Designing a minibinder against the ribonuclease P protein of Buchnera aphidicola

The starting design is a helical minibinder of 79 residues that rests its first and third helices against the protein component of ribonuclease P from Buchnera aphidicola.

Target sequence: MSQFSFHKKLRFISNTKFYFTCNKKNKIYTKNFVLLANFNFLNFPRLSISISKKNIKKSHDRNRIKRIIRESFRLFQNNLKYMDFFFDCKKNVHLYDNKIIFYFLRKLWFMKKN

Starting binder sequence: SEEEHMFLVEDVEDVIIAAGGKLTPQAARDLEAAVRRLKRFARKNGIDISQDIKMPEMLIDIVFGNSEDGREAKRLLNQ

Folding the sequences together gives this model.
């Protein structure tokens, strides 16, 4: 298994309790993304991604956006607080070039930096 | 509010993206107006927008590249 893979330990499955317990100050709503965060009791951050067919119709586009989100998370993970980060993707995000998507993700991760 | 501040920054970003690498007279007017609204809000609320300008400068580089229109867009952003 490559050290460059998105390690299983960095994943979590969000649930109703996660949404209910997320503090308002740890919710970020932008035009393109929703980022929710809860502190965890681990010594590393984790990521969950939700992209529905209703928001992004083609699986190729959903997989492309997920890949960019995961890559951005891996690049910034050592600068992030020990939180579980839930990412939601709004409509039309697939219409941006990869560099523009990454730009918006960099902004979001900077807001959750230490 | 922090939410209103974020929307004002997003308006600047939206104009940059919509320009698509060409700073037409309309795009220049739209950019100038969006920046004016952000700066007015920042002055009213005592907010330092120096960090708010850095990210849109990077976006101008992504959208416009190293072009004359990109340099003019950055000038409008920083005035």
């Amino acid at each position: 298994m490559s050290q460059f893979s998105f390690h299983k330990k960095l994943r979590f499955i969000s649930n109703t309790k996660f949404y209910f317990t997320c503090n308002k100050k740890n919710k970020i709503y932008t035009k393109n993304f929703v980022l929710l965060a809860n502190f965890n009791f681990l010594n590393f951050p984790r990521l969950s991604i939700s992209i529905s067919k209703k928001n992004i119709k083609k699986s190729h586009d959903r997989n492309r956006i997920k890949r960019i989100i995961r890559e951005s998370f891996r690049l910034f993970q050592n600068n992030l607080k020990y939180m579980d980060f839930f990412f939601d993707c709004k409509k039309n995000v697939h219409l941006y070039d990869n560099k523009i998507i990454f730009y918006f993700l960099r902004k979001l991760w900077f807001m959750k930096k230490n | 509010s922090e939410e209103e501040h974020m929307f004002l920054v997003e308006d600047v970003e939206d104009v940059i993206i919509a320009a698509g690498g060409k700073l037409t007279p309309q795009a220049a007017r739209d950019l100038e107006a969006a920046v004016r609204r952000l700066k007015r809000f920042a002055r009213k609320n005592g907010i330092d927008i120096s960090q708010d300008i850095k990210m849109p400068e990077m976006l101008i580089d992504i959208v416009f590249g190293n072009s004359e229109d990109g340099r003019e867009a950055k000038r409008l952003l920083n005035q």

The target's Tyr103, on a helix, lies at the centre of the interface. The binder's third helix surrounds it with Met55, Leu59 and Ile62, while Met58 leans on the target's Arg106. From the binder's first helix, Glu13 reaches target Tyr103 and Lys107, Ile17 meets target Tyr96 and Phe104, and Met6, Glu10 and Asp14 hold a target loop at Thr30 and Lys31.

Every structure and binding outcome here is computed rather than measured. Each variant is built on the best design so far, called the template, and compared with it.

In this binder, L59I is predicted to reduce binding sharply. The binder's Leu59 lies against target Tyr103, and with isoleucine the binder has no reliable placement. Isoleucine is equally large but branches nearer the backbone, so shape appears to matter as well as hydrophobicity. Leucine stays.

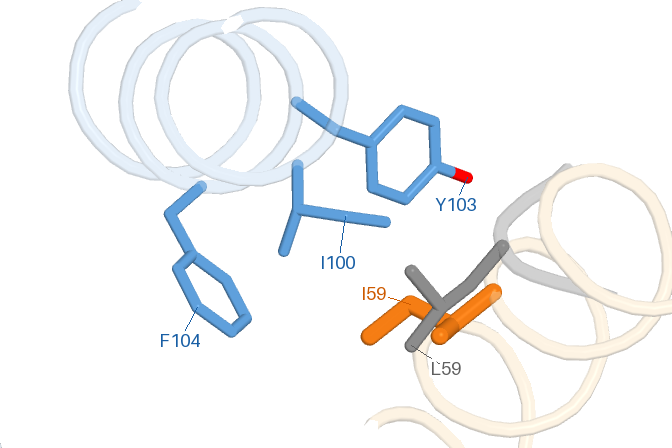
L59I is shown with the old side chain gray, the new one orange, and target Ile100, Tyr103 and Phe104 blue. Dashes in these pictures mark polar contacts in a single prediction; the text follows the consensus of the predictions, so the two can differ.

For predicted binding to the target, E13K is highly detrimental. The binder's Glu13 hydrogen-bonds to target Tyr103 and forms a salt bridge with Lys107. Reversing the charge probably turns that attraction into repulsion. No convincing complex emerges, and the template stands.

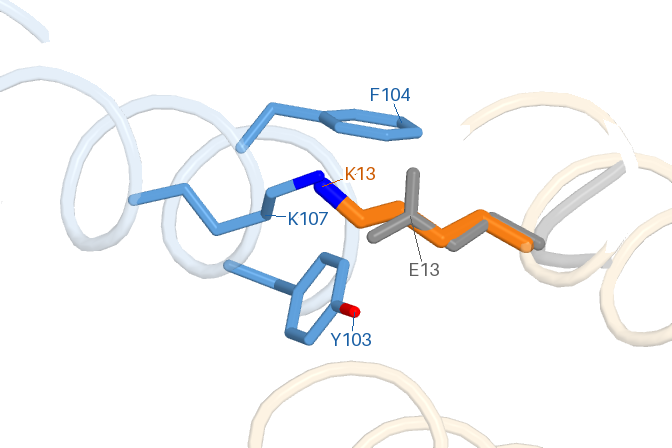
E13K is overlaid on the template's pose beside target Tyr103, Phe104 and Lys107.

The computed affinity of E13D/I49L/M55D shows a steep decline from the template, which is kept. Aspartate preserves the charge at binder position 13 but may be too short to reach target Tyr103 and Lys107. The binder also gives up Met55, which touches both and Arg106, and the loop residue Ile49, which has no stable contact. The resulting pose is uncertain, and the effects cannot be separated.

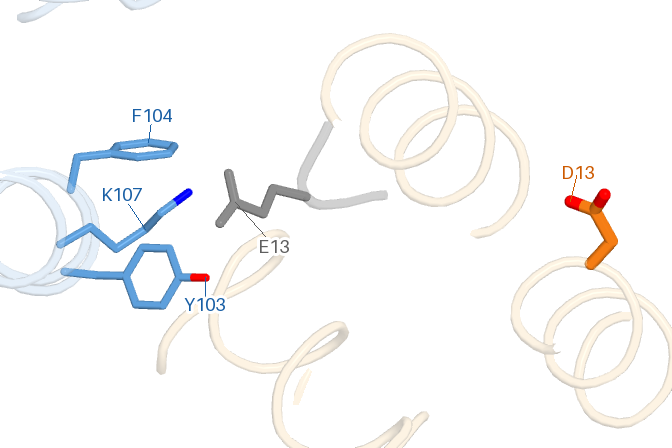
E13D is overlaid on the template's pose near target Tyr103, Phe104 and Lys107.

When E13D/K54A/M55D is applied, contact with the target should weaken greatly. The binder's Lys54 has no lasting target partner, and placement is again unreliable. Suspicion falls on the substitutions shared with the previous variant, singly or together. Nothing is carried forward.

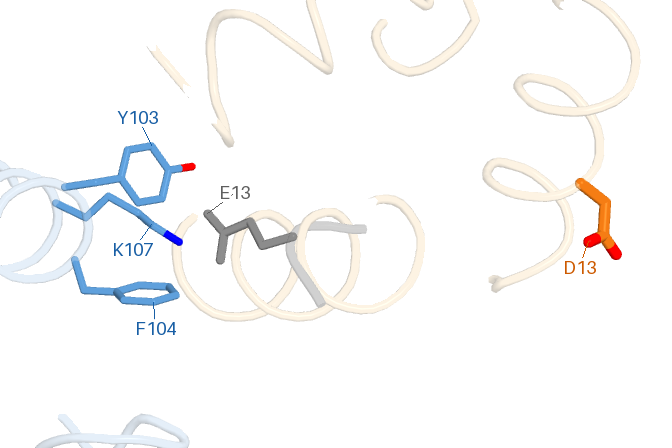
This variant's E13D is set on the template's pose by target Tyr103, Phe104 and Lys107.

All told, the E10H/E13I/L59D variant is predicted to bind far more weakly. It replaces the binder's Glu10, which hydrogen-bonds to the backbone of target Lys31, removes the salt bridge to target Lys107, and puts a charge where leucine covered Tyr103. Any of these could explain its lack of a settled pose, and it is dropped.

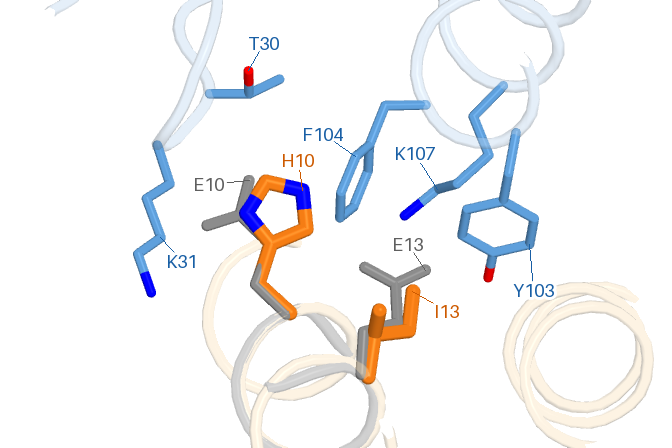
E10H and E13I are overlaid on the template's pose with target Thr30, Lys31, Tyr103, Phe104 and Lys107.

Applied to this binder, L59W is predicted to be severely detrimental to binding. Tryptophan may be too bulky for the space leucine fills beside target Tyr103. The binder cannot be placed with confidence, so the template is unchanged.

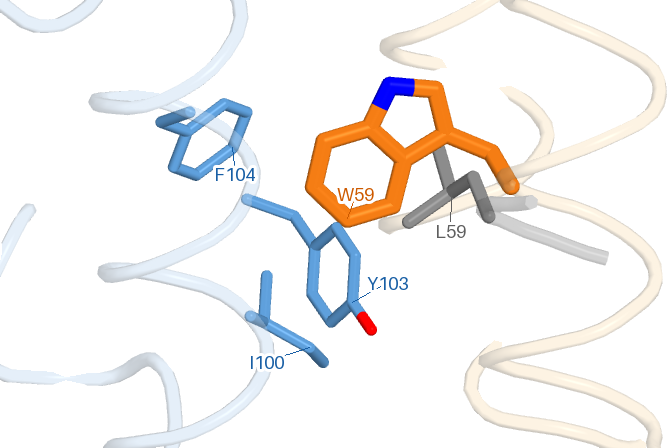
L59W is shown with target Ile100, Tyr103 and Phe104.

In this binder, E10A/D14P/L59Q greatly reduces modelled binding. The binder loses both acids that hold target Lys31, including the Asp14 salt bridge, and its leucine against target Tyr103 becomes polar. Proline may also distort the first helix. With no dependable pose, the variant is set aside without any single cause identified.

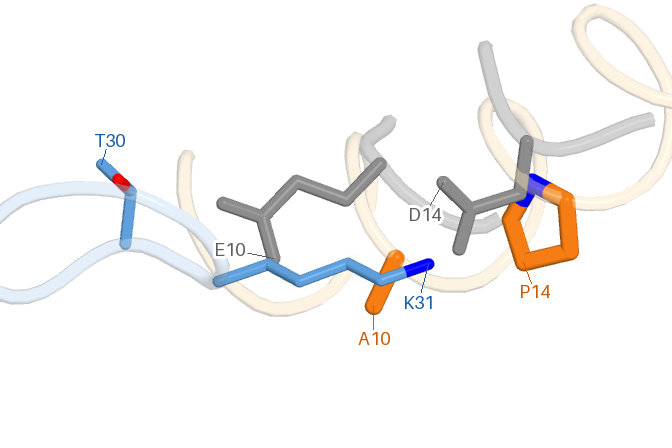
E10A and D14P are set on the template's pose beside target Thr30 and Lys31.

For binding to the target, P56L is predicted to be beneficial. Binder position 56 only grazes target Tyr103 with either side chain, but contacts shift nearby: the binder's Gln51 now rests on target Phe110, while Met55 loses a backbone hydrogen bond to target Tyr103. Removing a rigid proline plausibly lets the third helix settle differently. This variant becomes the template.

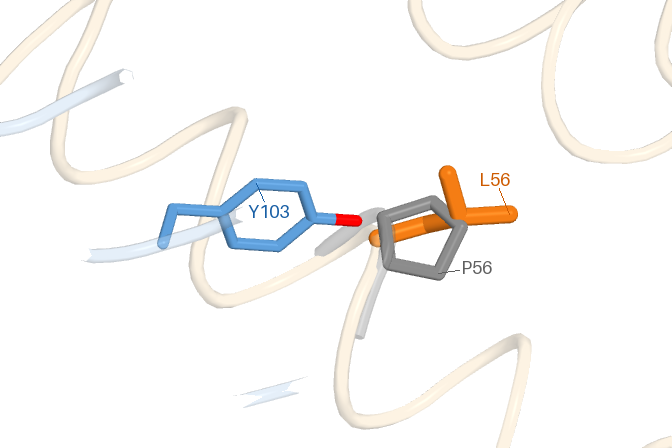
P56L is shown beside target Tyr103.

The computed affinity of L59Y falls far below that of the new template. Leucine's contact with target Tyr103 gives way to an uncertain pose, again suggesting a space that suits leucine and accommodates rings poorly. The substitution is discarded.

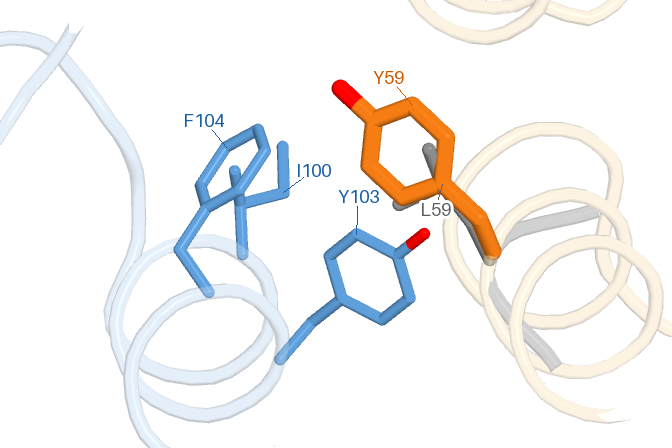
L59Y is shown with target Ile100, Tyr103 and Phe104.

When M6I/I17N/L59Q is applied, binding is expected to weaken drastically. In the template, the binder's Met6 touches target Thr30, Ile17 nestles among target Tyr96, Ile100 and Phe104, and Leu59 covers target Tyr103. Polar amides probably suit these oily surfaces poorly, though no substitution is isolated. No trustworthy pose results, and the template stays.

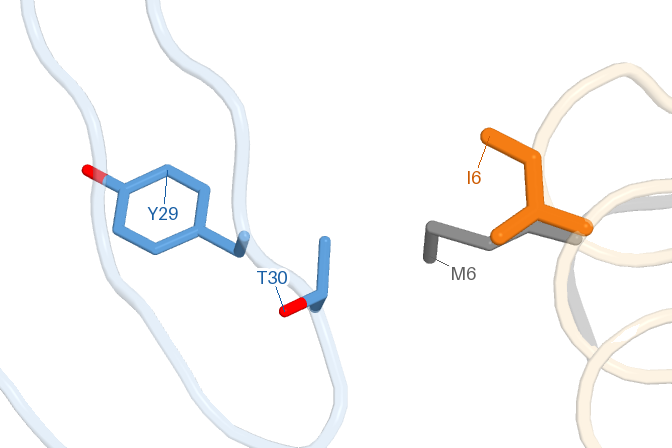
M6I is overlaid on the template's pose near target Tyr29 and Thr30.

All told, the L31F variant is predicted to bind about as well as the template. The binder's position 31, on its second helix, makes no consistent target contact as either residue. The substitution is not kept.

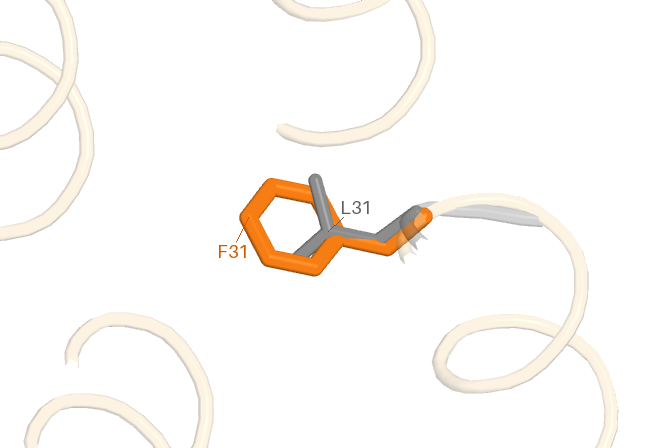
L31F is shown with no target residue close enough to draw.

Applied to this binder, D61S is predicted to be roughly neutral for binding. Although position 61 belongs to the binder's third helix, neither aspartate nor serine steadily engages the target. Asp61 remains.

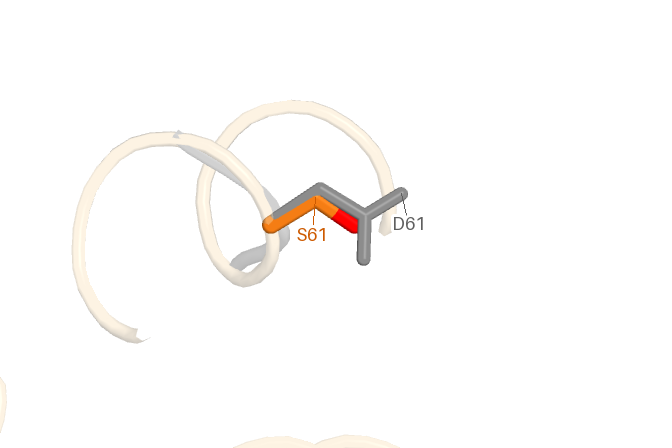
D61S is shown without any target residue in range.

In this binder, E13N/M55F/L59F reduces predicted binding severely. Asparagine cannot keep the salt bridge to target Lys107, and rigid rings replace the methionine and leucine around target Tyr103. Lost charge and crowding could both contribute, but the pose is too doubtful to tell. The template holds.

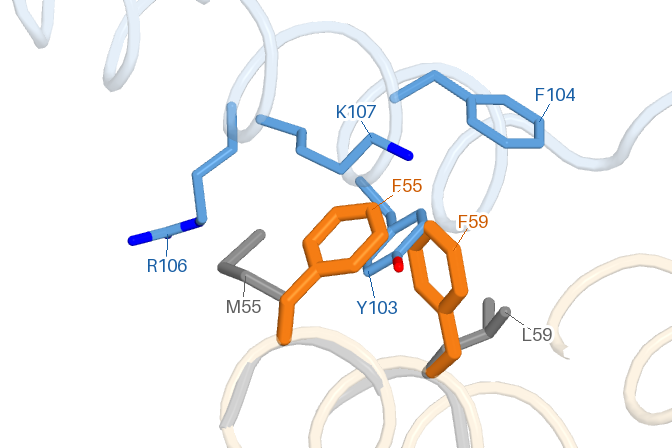
M55F and L59F are overlaid on the template's pose with target Tyr103, Phe104, Arg106 and Lys107.

For modelled binding, A18K is essentially neutral. Despite adjoining the binder's Ile17, neither alanine nor lysine finds a regular partner on the target. The template is left as it is.

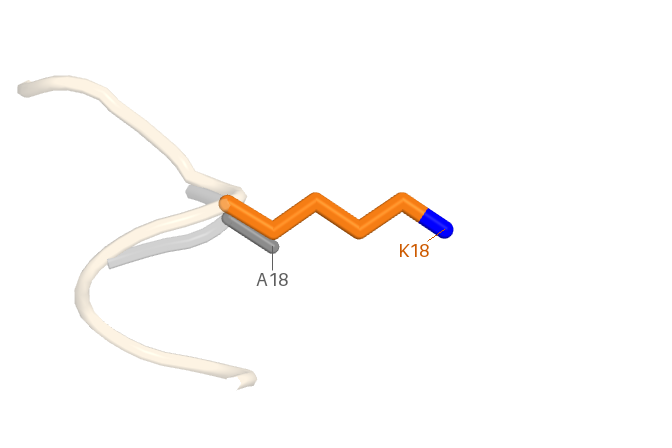
A18K is shown with no target residue near enough to include.

The computed affinity of F7R/A18K/M55D improves on the template. Binder positions 7 and 18 have no stable target contact before or after. The binder's Asp55 keeps methionine's contacts with target Tyr103 and Lys107 but loses Arg106. An acid may suit this basic neighbourhood, yet no salt bridge appears, so the contacts leave the gain unexplained. A18K alone changed little, and neither of the other substitutions is isolated. All three enter the template, and this tolerance of Asp55 makes E13D the likelier liability in the earlier variants that paired them.

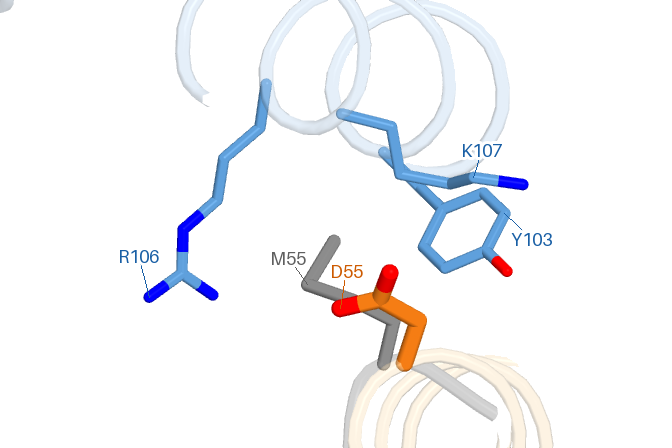
M55D is shown with target Tyr103, Arg106 and Lys107.

When D14Q/D55N/L59Y is applied, predicted contact with the target weakens greatly. The binder loses its salt bridge to target Lys31 and a negative charge near target Lys107, and no clear pose remains. L59Y was very damaging alone and may be explanation enough. None of these is adopted.

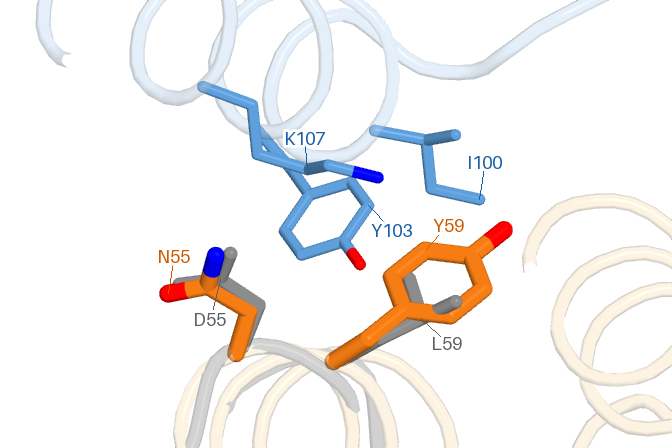
L59Y and D55N are set on the template's pose by target Ile100, Tyr103 and Lys107.

All told, the D55W variant is expected to bind much as the template does. Tryptophan keeps aspartate's contacts with target Tyr103 and Lys107, adds Arg106 and Phe110, and restores the backbone hydrogen bond to Tyr103. Broader contact brings no clear gain, perhaps because it comes at the cost of a favorable charge. The binder retains Asp55.

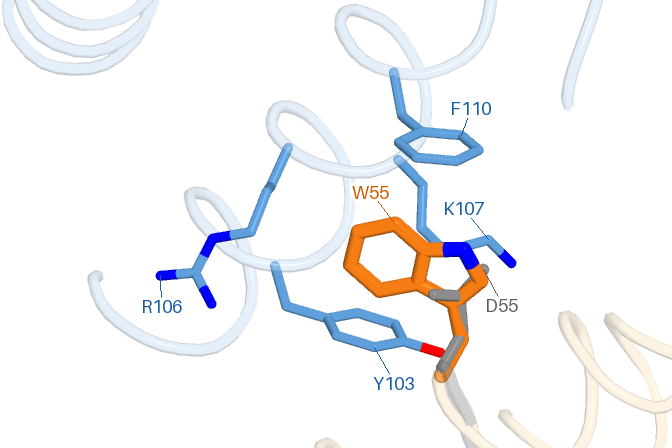
D55W is shown with target Tyr103, Arg106, Lys107 and Phe110.

The best design overall carries F7R/A18K/M55D/P56L. It is predicted to bind far better than the start, with a confidently modelled interface.

Final binder sequence: SEEEHMRLVEDVEDVIIKAGGKLTPQAARDLEAAVRRLKRFARKNGIDISQDIKDLEMLIDIVFGNSEDGREAKRLLNQ

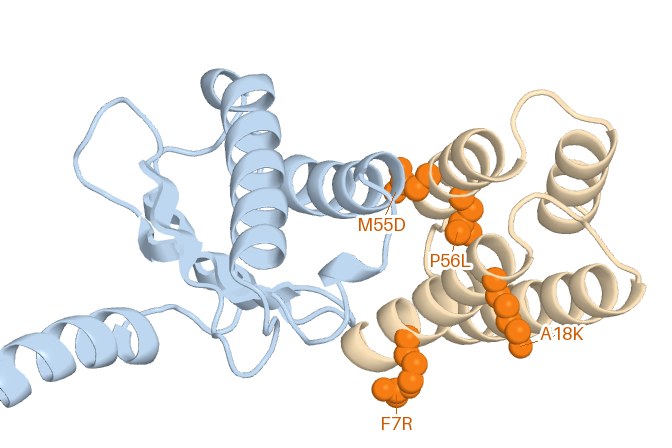
The whole final complex shows the target in pale blue, the binder in pale orange, and side chains that differ from the start as orange spheres.

The predictions favor a binder that encloses the target's Tyr103 and offers acids to the nearby lysines. The clearest preference is leucine at binder position 59, where isoleucine, tryptophan and tyrosine each fare far worse. Glutamate is favored at position 13, linking target Tyr103 and Lys107; avoid lysine there, and probably the shorter aspartate. The binder's Glu10 and Asp14 suit target Lys31, while its hydrophobic Met6 and Ile17 meet target Thr30 and the Tyr96, Ile100 and Phe104 patch respectively, although these positions change only in combinations. Binder Met58 and Ile62, never varied, complete the nonpolar cover over Tyr103, and binder Gln51 reaches target Phe110.

There is more freedom at the edge. Binder position 55 accepts methionine, aspartate or tryptophan, and leucine is favored over proline at 56, while single substitutions away from the interface do little. The predictions thus favor adjusting this edge while keeping the acids that face the target's lysines, and avoiding bulky or polar replacements for the binder's Leu59.